# Designing a minibinder for an acyl carrier protein

A conserved serine, the point where acyl carrier proteins attach their phosphopantetheine arm, marks this binding site. The target is an acyl carrier protein from Actinomycetes, and the binder is a helical minibinder of 89 residues.

Target sequence: MSTEPTEAPARDEVESTVHRLLAEILYVEPEEVDLETGFIDLGLDSILAVEYVAQLKSELGVSETIEELHDLGTPRALVDHILAESAAA

Starting binder: SNLTPEDYVERFERLLETLDDKELVMRAAILAMYVRIKGGKFEEMMKIYEKLKKNIEMFKRFFRKFMELLAEGKEITFEDVEKIFKEVQ

Computed backbone of the complex, before any changes:
Amino acid sequence: MSTEPTEAPARDEVESTVHRLLAEILYVEPEEVDLETGFIDLGLDSILAVEYVAQLKSELGVSETIEELHDLGTPRALVDHILAESAAA
Amino acid sequence: SNLTPEDYVERFERLLETLDDKELVMRAAILAMYVRIKGGKFEEMMKIYEKLKKNIEMFKRFFRKFMELLAEGKEITFEDVEKIFKEVQ
Repeated sequence: MSTEPTEAPARDEVESTVHRLLAEILYVEPEEVDLETGFIDLGLDSILAVEYVAQLKSELGVSETIEELHDLGTPRALVDHILAESAAA
Repeated sequence: SNLTPEDYVERFERLLETLDDKELVMRAAILAMYVRIKGGKFEEMMKIYEKLKKNIEMFKRFFRKFMELLAEGKEITFEDVEKIFKEVQ
């Protein structure tokens, strides 16, 4: 079990990146970003959402759209979605 | 979020330079401005967008002037938006 390939990102790595980028884009402390709070309620407006999706692609290699982000609704759902897609690959 | 109007100008212009889909960035900026207009007229705002998207430099001047007005702390009306649009043409 300790020889698991490192090709797919670990949950804590994906979660940390999703969380950090959101805090950076919103100009808030990481503690203020609750992964269970919806993107709209966190203040992720249209310009910030474009930037967020672009940074997620750059750092995690995922190709989320803004529409998908809104459908997922929360950062937690986004983390789960990314991990599910990477496991299926 | 803790973003200032100046932060939004910086992010908008950076996104325009770095992303291939310029119309996505410009549509996002239109929506971000629209939610800050008291008594906004969405159809009229989209008519302005259709003209601005033909000239990215004009769009950048429009967005900067809008954000400058927002930074003054005054309520922004659609009349203000029309004045800015005339100024940048």

The target's serine, S46, sits between acidic D45 and hydrophobic I47. The site continues through L48, V50 and E51 and takes in a second stretch, I25 to Y27.

Nothing here is measured: every structure and outcome comes from a prediction model's view of the interface. Each variant is made from the best design so far, the incumbent, and compared with it.

## The helices facing target I47 and V50

Binder L24 grazes target V50 and I66, while binder F63 rests against target I47. Is L24I+F63Y a good idea or a bad idea for binding? A bad idea; predicted binding drops sharply. The variant cannot be placed reliably on the target. A tyrosine hydroxyl may be unwelcome beside I47, or isoleucine may suit helix 2 less well.

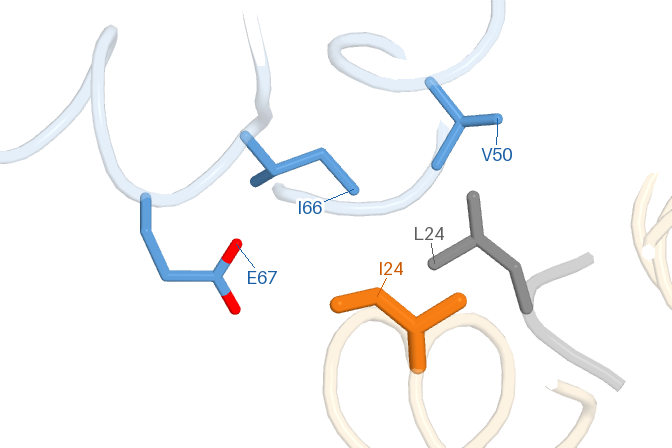
L24I near target V50, I66 and E67, with the old side chain gray, the new one orange and target residues blue. The close-ups each come from a single predicted structure, whose polar contacts are dashed; the discussion ignores those that don't recur across predictions.

What's the binding outcome of L15F+L24R, which changes the leucine lying against target V50 and E51 and the one skimming V50 and I66? A large predicted reduction. No dependable pose emerges. Phenylalanine could crowd the contact, and arginine brings charge to a hydrophobic patch, so either may be responsible.

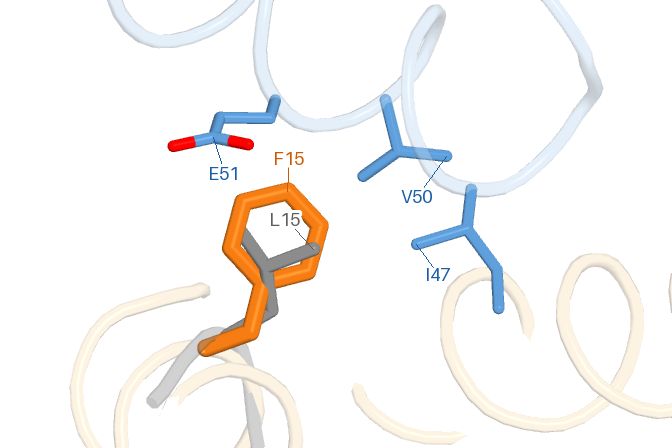
L15F overlaid on the earlier pose, with target I47, V50 and E51.

Binder A32 and F63 both touch target I47, and the A32 backbone hydrogen-bonds to target S46. True or false: A32E+F63L would boost affinity? False; predicted affinity falls steeply. The binder's placement becomes uncertain. Glutamate might be repelled by target D45, while the smaller leucine might leave I47 less covered.

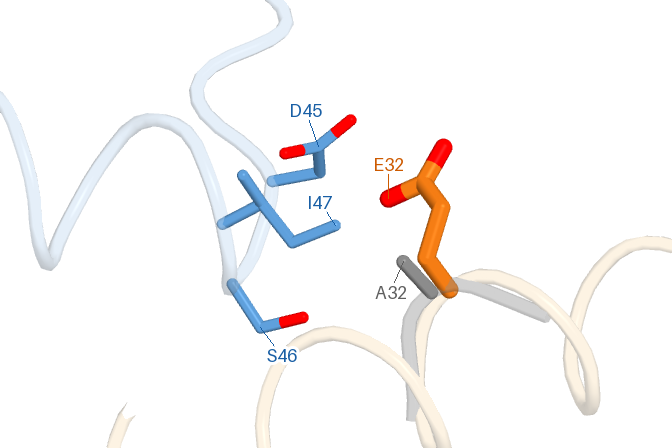
A32E overlaid on the earlier pose, with target D45, S46 and I47.

## The binder's N-terminal loop

Binder N2 hydrogen-bonds to the backbones of target L26 and Y27, and binder L3 nestles among target L26, Y27 and L48. Is binding preserved, improved or reduced following N2L+L3F? Greatly reduced, in the model.

F3 keeps the same partners, but L2 makes no lasting contact. Binder D7 also leaves target Y27, binder Y8 leaves target L48, and binder R11 loses its hydrogen bond to target I25. A disturbance in the loop seems to spread into helix 1.

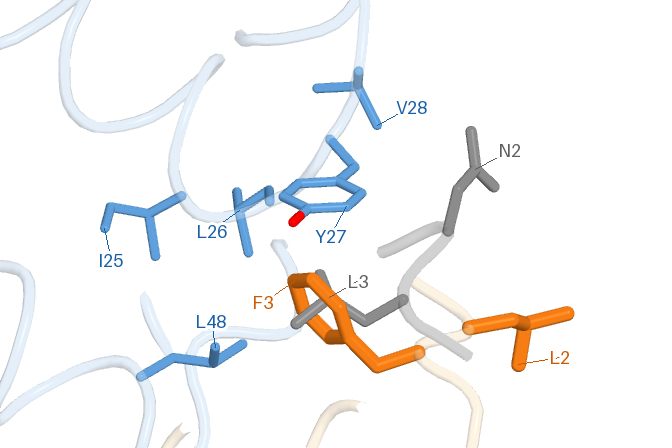
N2L+L3F with target I25, L26, Y27, V28 and L48.

L3W+V25A replaces that same leucine among target L26, Y27 and L48, plus a helix 2 valine with no regular target partner. Good idea or bad? Bad; expected binding is far weaker. There is no trustworthy pose to inspect. Tryptophan may be too large for the leucine's niche, though trimming the valine could also loosen the binder's own packing.

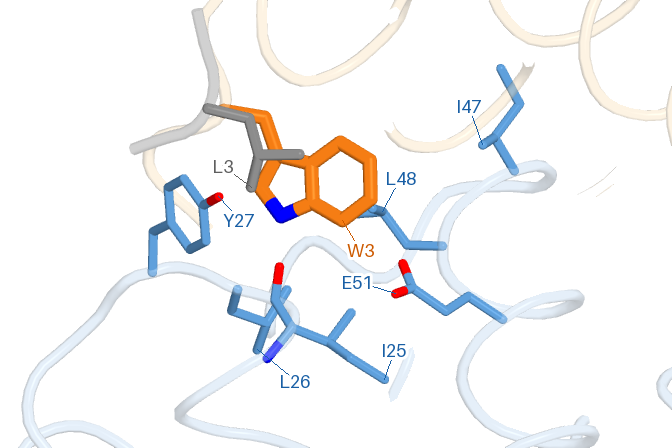
L3W overlaid on the earlier pose, with target residues including L26, Y27 and L48.

## Helix 2 and target S46

What happens to binding with L24K+V25F, given that binder L24 only brushes target V50 and I66 and binder V25 has no stable contact? A large reduction is predicted. The model finds no convincing arrangement, and the sparse original contacts do not explain why. Charge near V50 and extra bulk on helix 2 are both possible causes.

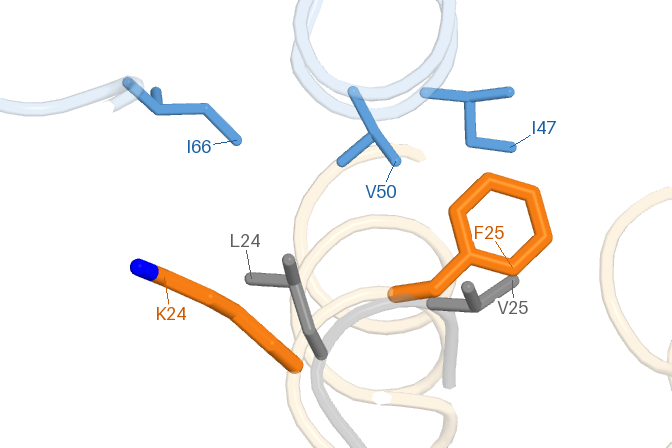
L24K+V25F overlaid on the earlier pose, with target I47, V50 and I66.

Binder A28 lies against target S46 and I47, its backbone hydrogen-bonded to S46, while binder L31 just reaches that serine. True or false: A28V+L31V would raise affinity? False; computed affinity goes far down. The pose is again unreliable. Backbone bonding requires a close approach, which a branched valine at position 28 may obstruct, although L31V could contribute.

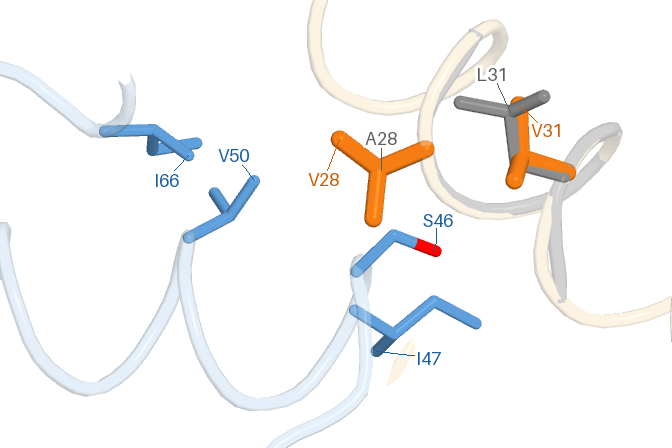
A28V+L31V overlaid on the earlier pose, with target S46, I47, V50 and I66.

Is binding preserved, improved or reduced following L31E+V35P, which replaces the leucine grazing target S46 and a valine with no consistent target contact? Improved, by prediction, and this variant becomes the incumbent.

E31 still only grazes S46, and P35 gains no partner. Binder R11 loses its contact with target L48, as does binder A29 with target I47. These contacts do not explain the gain. Proline might reshape helix 2, but neither replacement can be credited alone.

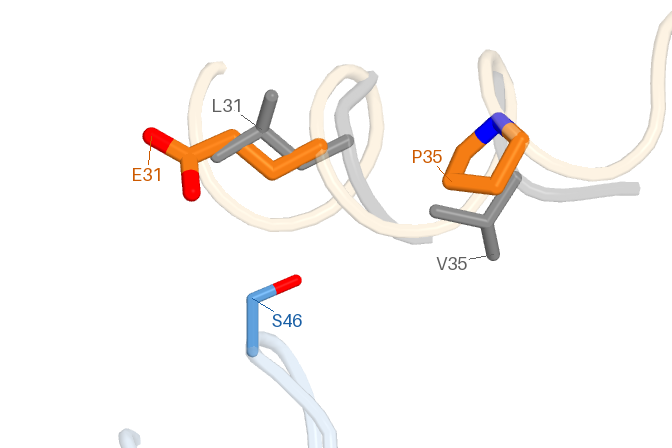
L31E+V35P with target S46.

## Helix 1 and its flanking loops

Binder F12 has no settled target contact, and binder L19 lightly touches target V50 and A54. Is F12L+L19Q a good idea or a bad one? Neither, really. Predicted binding holds steady, and the incumbent stays. Q19 skims only A54, and binder A29 regains target I47. The light touch on V50 apparently matters little.

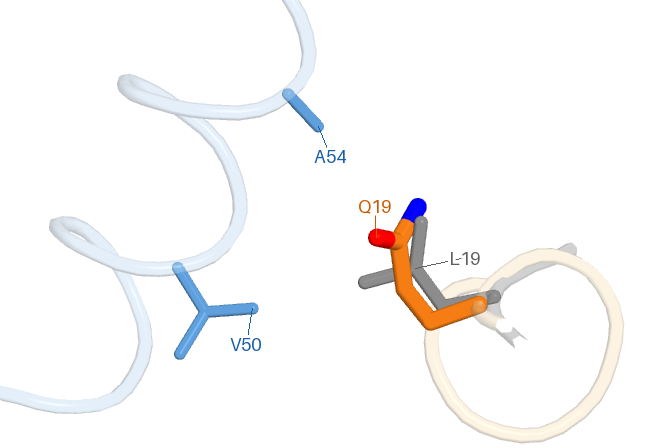
L19Q with target V50 and A54.

What's the binding outcome of D7N+L24M, where binder D7 leans on target Y27 and binder L24 brushes target V50? A predicted reduction.

M24 meets V50 more fully, and binder N2 and A29 pick up target V28 and I47, respectively. However, N7 lets go of Y27, and target L26 loses both its contact with binder S1 and its backbone hydrogen bond with N2. The loosened N-terminal grip plausibly outweighs the added packing.

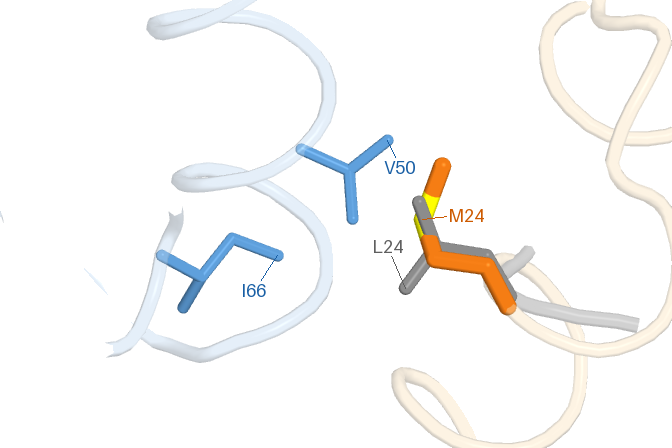
L24M with target V50 and I66.

True or false: D7N+L15I, changing the aspartate against target Y27 and the leucine against target V50 and E51, would boost affinity? False; modelled affinity drops a long way.

N7 again lacks a partner, and I15 retains only E51. Binder F12 gains target I47, but binder S1 and L3 lose target L26, and binder R11 loses Y27. Both D7N variants weaken the N-terminal contacts, which casts suspicion on that replacement without isolating it. Isoleucine's branching near the backbone may add a poor fit at V50.

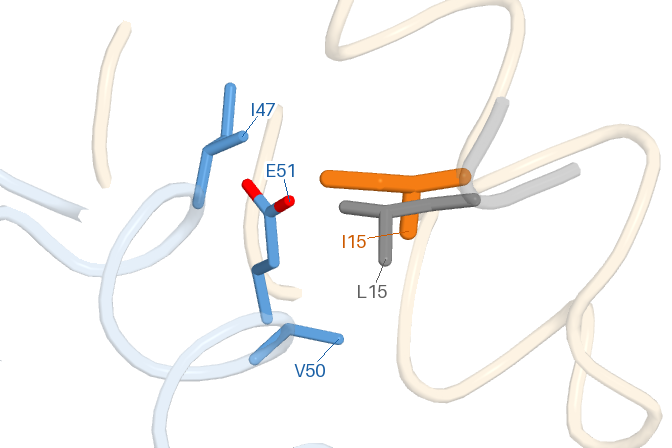
L15I with target I47, V50 and E51.

Binder S1 touches target L26, and binder N2 bonds to the backbones of target L26 and Y27. Does S1G+N2P preserve, improve or reduce binding? It reduces predicted binding.

G1 merely skims L26 and Y27, and P2 disengages. Binder L3 loses L26 and binder D7 loses Y27, though binder R11 recovers target L48. Proline has neither a backbone NH nor a side-chain amide to donate hydrogen bonds, which probably helps unfasten the loop.

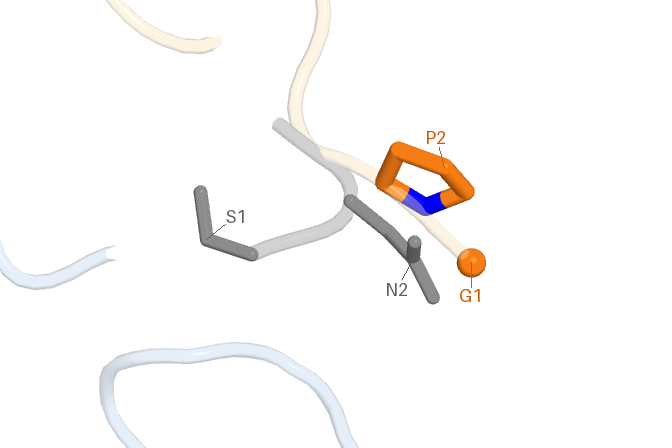
S1G+N2P, with the old binder overlaid on the new pose and no target residue near enough to draw.

## Beside target D45

Binder A32 touches target I47 and bonds through its backbone to target S46, while binder K86 has no persistent target contact. Is A32F+K86R a good idea or a bad idea? A good idea; predicted affinity rises, and both replacements join L31E+V35P in the incumbent.

F32 keeps the alanine's contacts and also lies against target D45. R86 gains no partner, and a salt bridge between binder R14 and target E51 disappears. The ring's broader coverage is the likeliest explanation, although A32F is not tested alone.

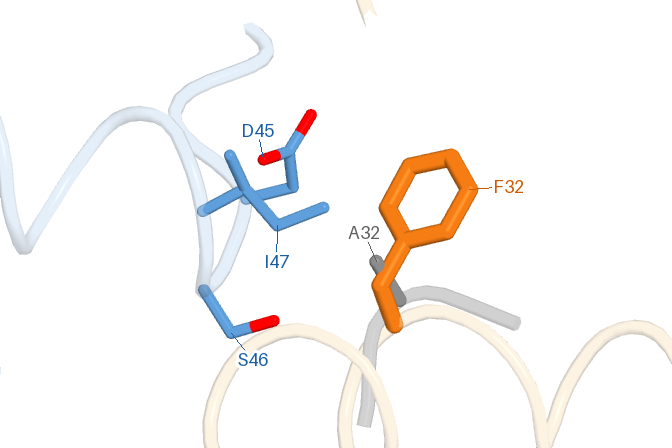
A32F with target D45, S46 and I47.

## The rim and beyond

What does R61E+E72Q do to binding, when neither of these helix 4 residues engages the target? No meaningful shift is predicted, so the incumbent remains. The new side chains also stay out of contact, presumably too remote for their changes in charge to matter.

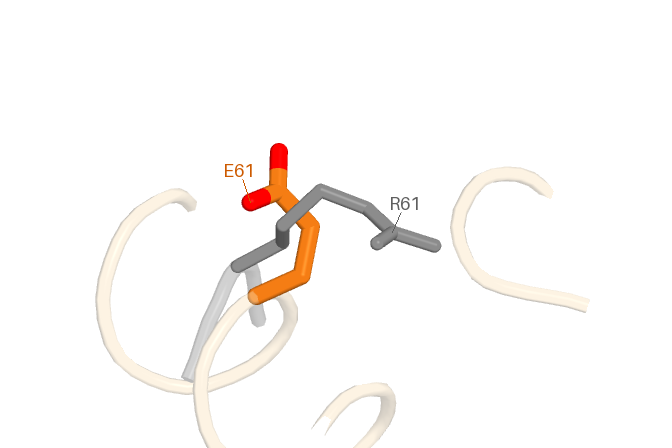
R61E, with no target residue near enough to draw.

Binder K41, in a loop, and I56, in helix 4, have no regular target partners. True or false: K41E+I56P would boost affinity? False; expected affinity stays level, and neither replacement is kept. No new contacts form. Proline often disrupts helices, but may be tolerated here because it falls early in helix 4.

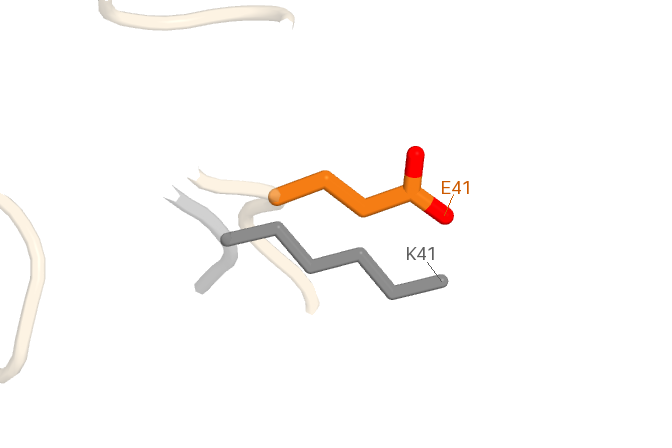
K41E, with no target residue in drawing range.

Is binding preserved, improved or reduced following E23Q+E72Q, which neutralizes two binder glutamates that have no hold on the target? Preserved, according to the model, and the incumbent stands. Neither glutamine finds a partner, suggesting that these charges contribute little to recognition.

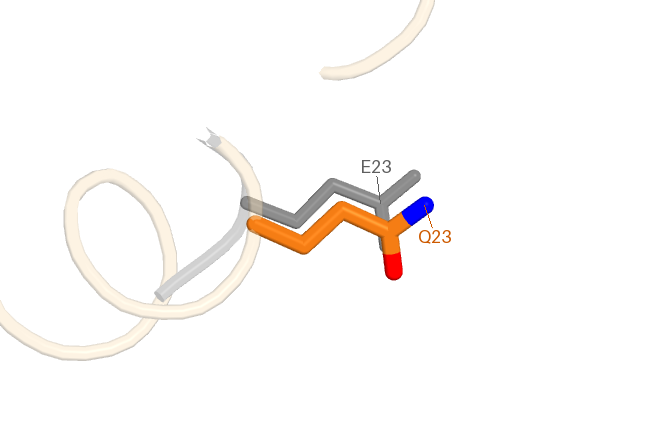
E23Q, with no target residue close enough to show.

Binder L19 grazes target V50 and A54, and binder V81 in helix 5 makes no lasting target contact. Good idea or bad: L19Q+V81A? Neither; computed binding is about the same, and the variant is set aside. Q19 again skims only A54 and A81 stays uninvolved, consistent with both positions being peripheral.

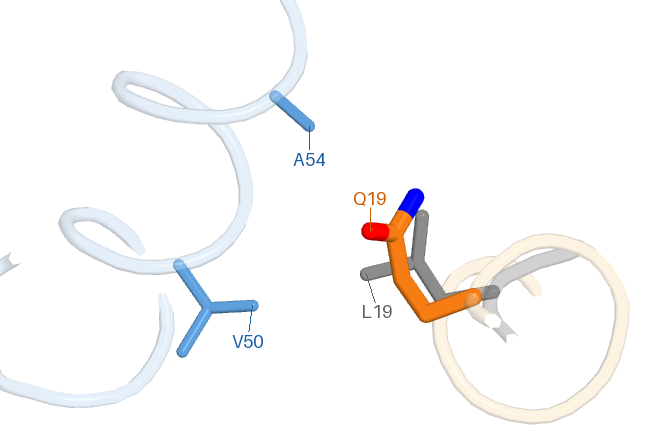
L19Q with target V50 and A54.

What's the binding outcome of M58K+F85L, which replaces two hydrophobic binder residues outside the contact surface? No meaningful predicted shift, so the incumbent is unchanged. Neither new residue engages the target. The salt bridge from binder R14 to target E51 returns, apparently with little effect.

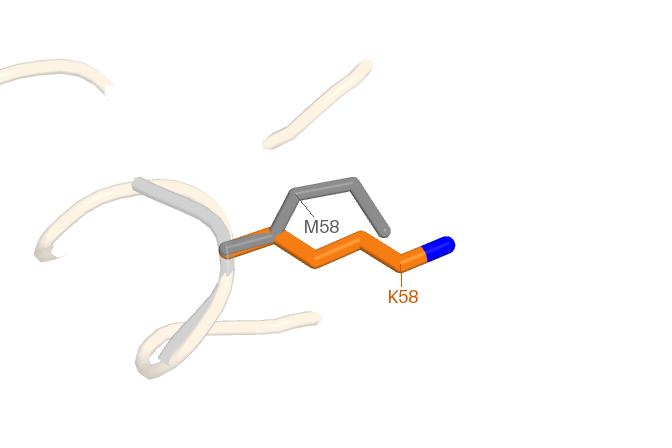
M58K, with no target residue near enough to draw.

## What this target wants from a binder

The best design carries L31E+A32F+V35P+K86R. Its interface is modelled with confidence, and its predicted binding is far better than that of the starting binder.

Final binder: SNLTPEDYVERFERLLETLDDKELVMRAAIEFMYPRIKGGKFEEMMKIYEKLKKNIEMFKRFFRKFMELLAEGKEITFEDVEKIFREVQ

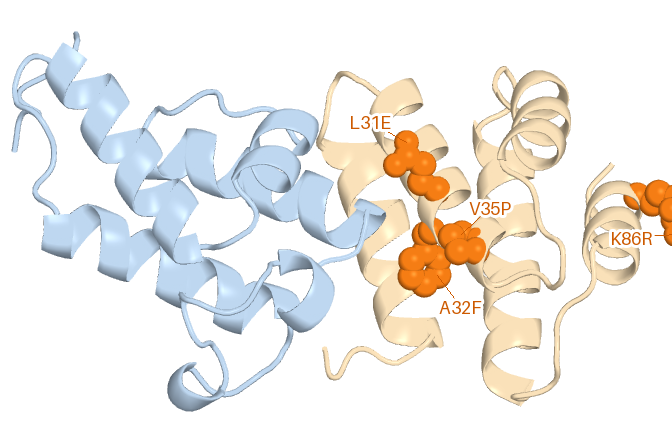
The whole final complex, with the target pale blue, the binder pale orange and the side chains of L31E+A32F+V35P+K86R as orange spheres.

Around target D45, S46 and I47, the predictions favor a close-lying helix and aromatic cover. Binder positions 28 and 32 both offer backbone hydrogen bonds to S46, with a small alanine at 28 and a phenylalanine at 32 that spans D45 and I47. Binder Y8 and F63 also cover I47, and Y8 hydrogen-bonds to D45.

Along target I25 to Y27, they favor the original N-terminal grip: binder S1, hydrogen-bonding N2, a medium-sized hydrophobic L3 and D7 against Y27. Binder R11 links this stretch to target E51 through a salt bridge, while the binder's leucines at 15 and 24 cover target V50.

The predictions disfavor variants with aromatics at binder position 3, leucine or proline at 2, asparagine at 7, valine at 28 or glutamate at 32, along with every replacement tried at 15, 24 and 63. Because replacements come in pairs, these are cautions rather than separate verdicts. Changes at the periphery, such as positions 19, 23, 41, 61 and 72, leave predicted binding about where it is.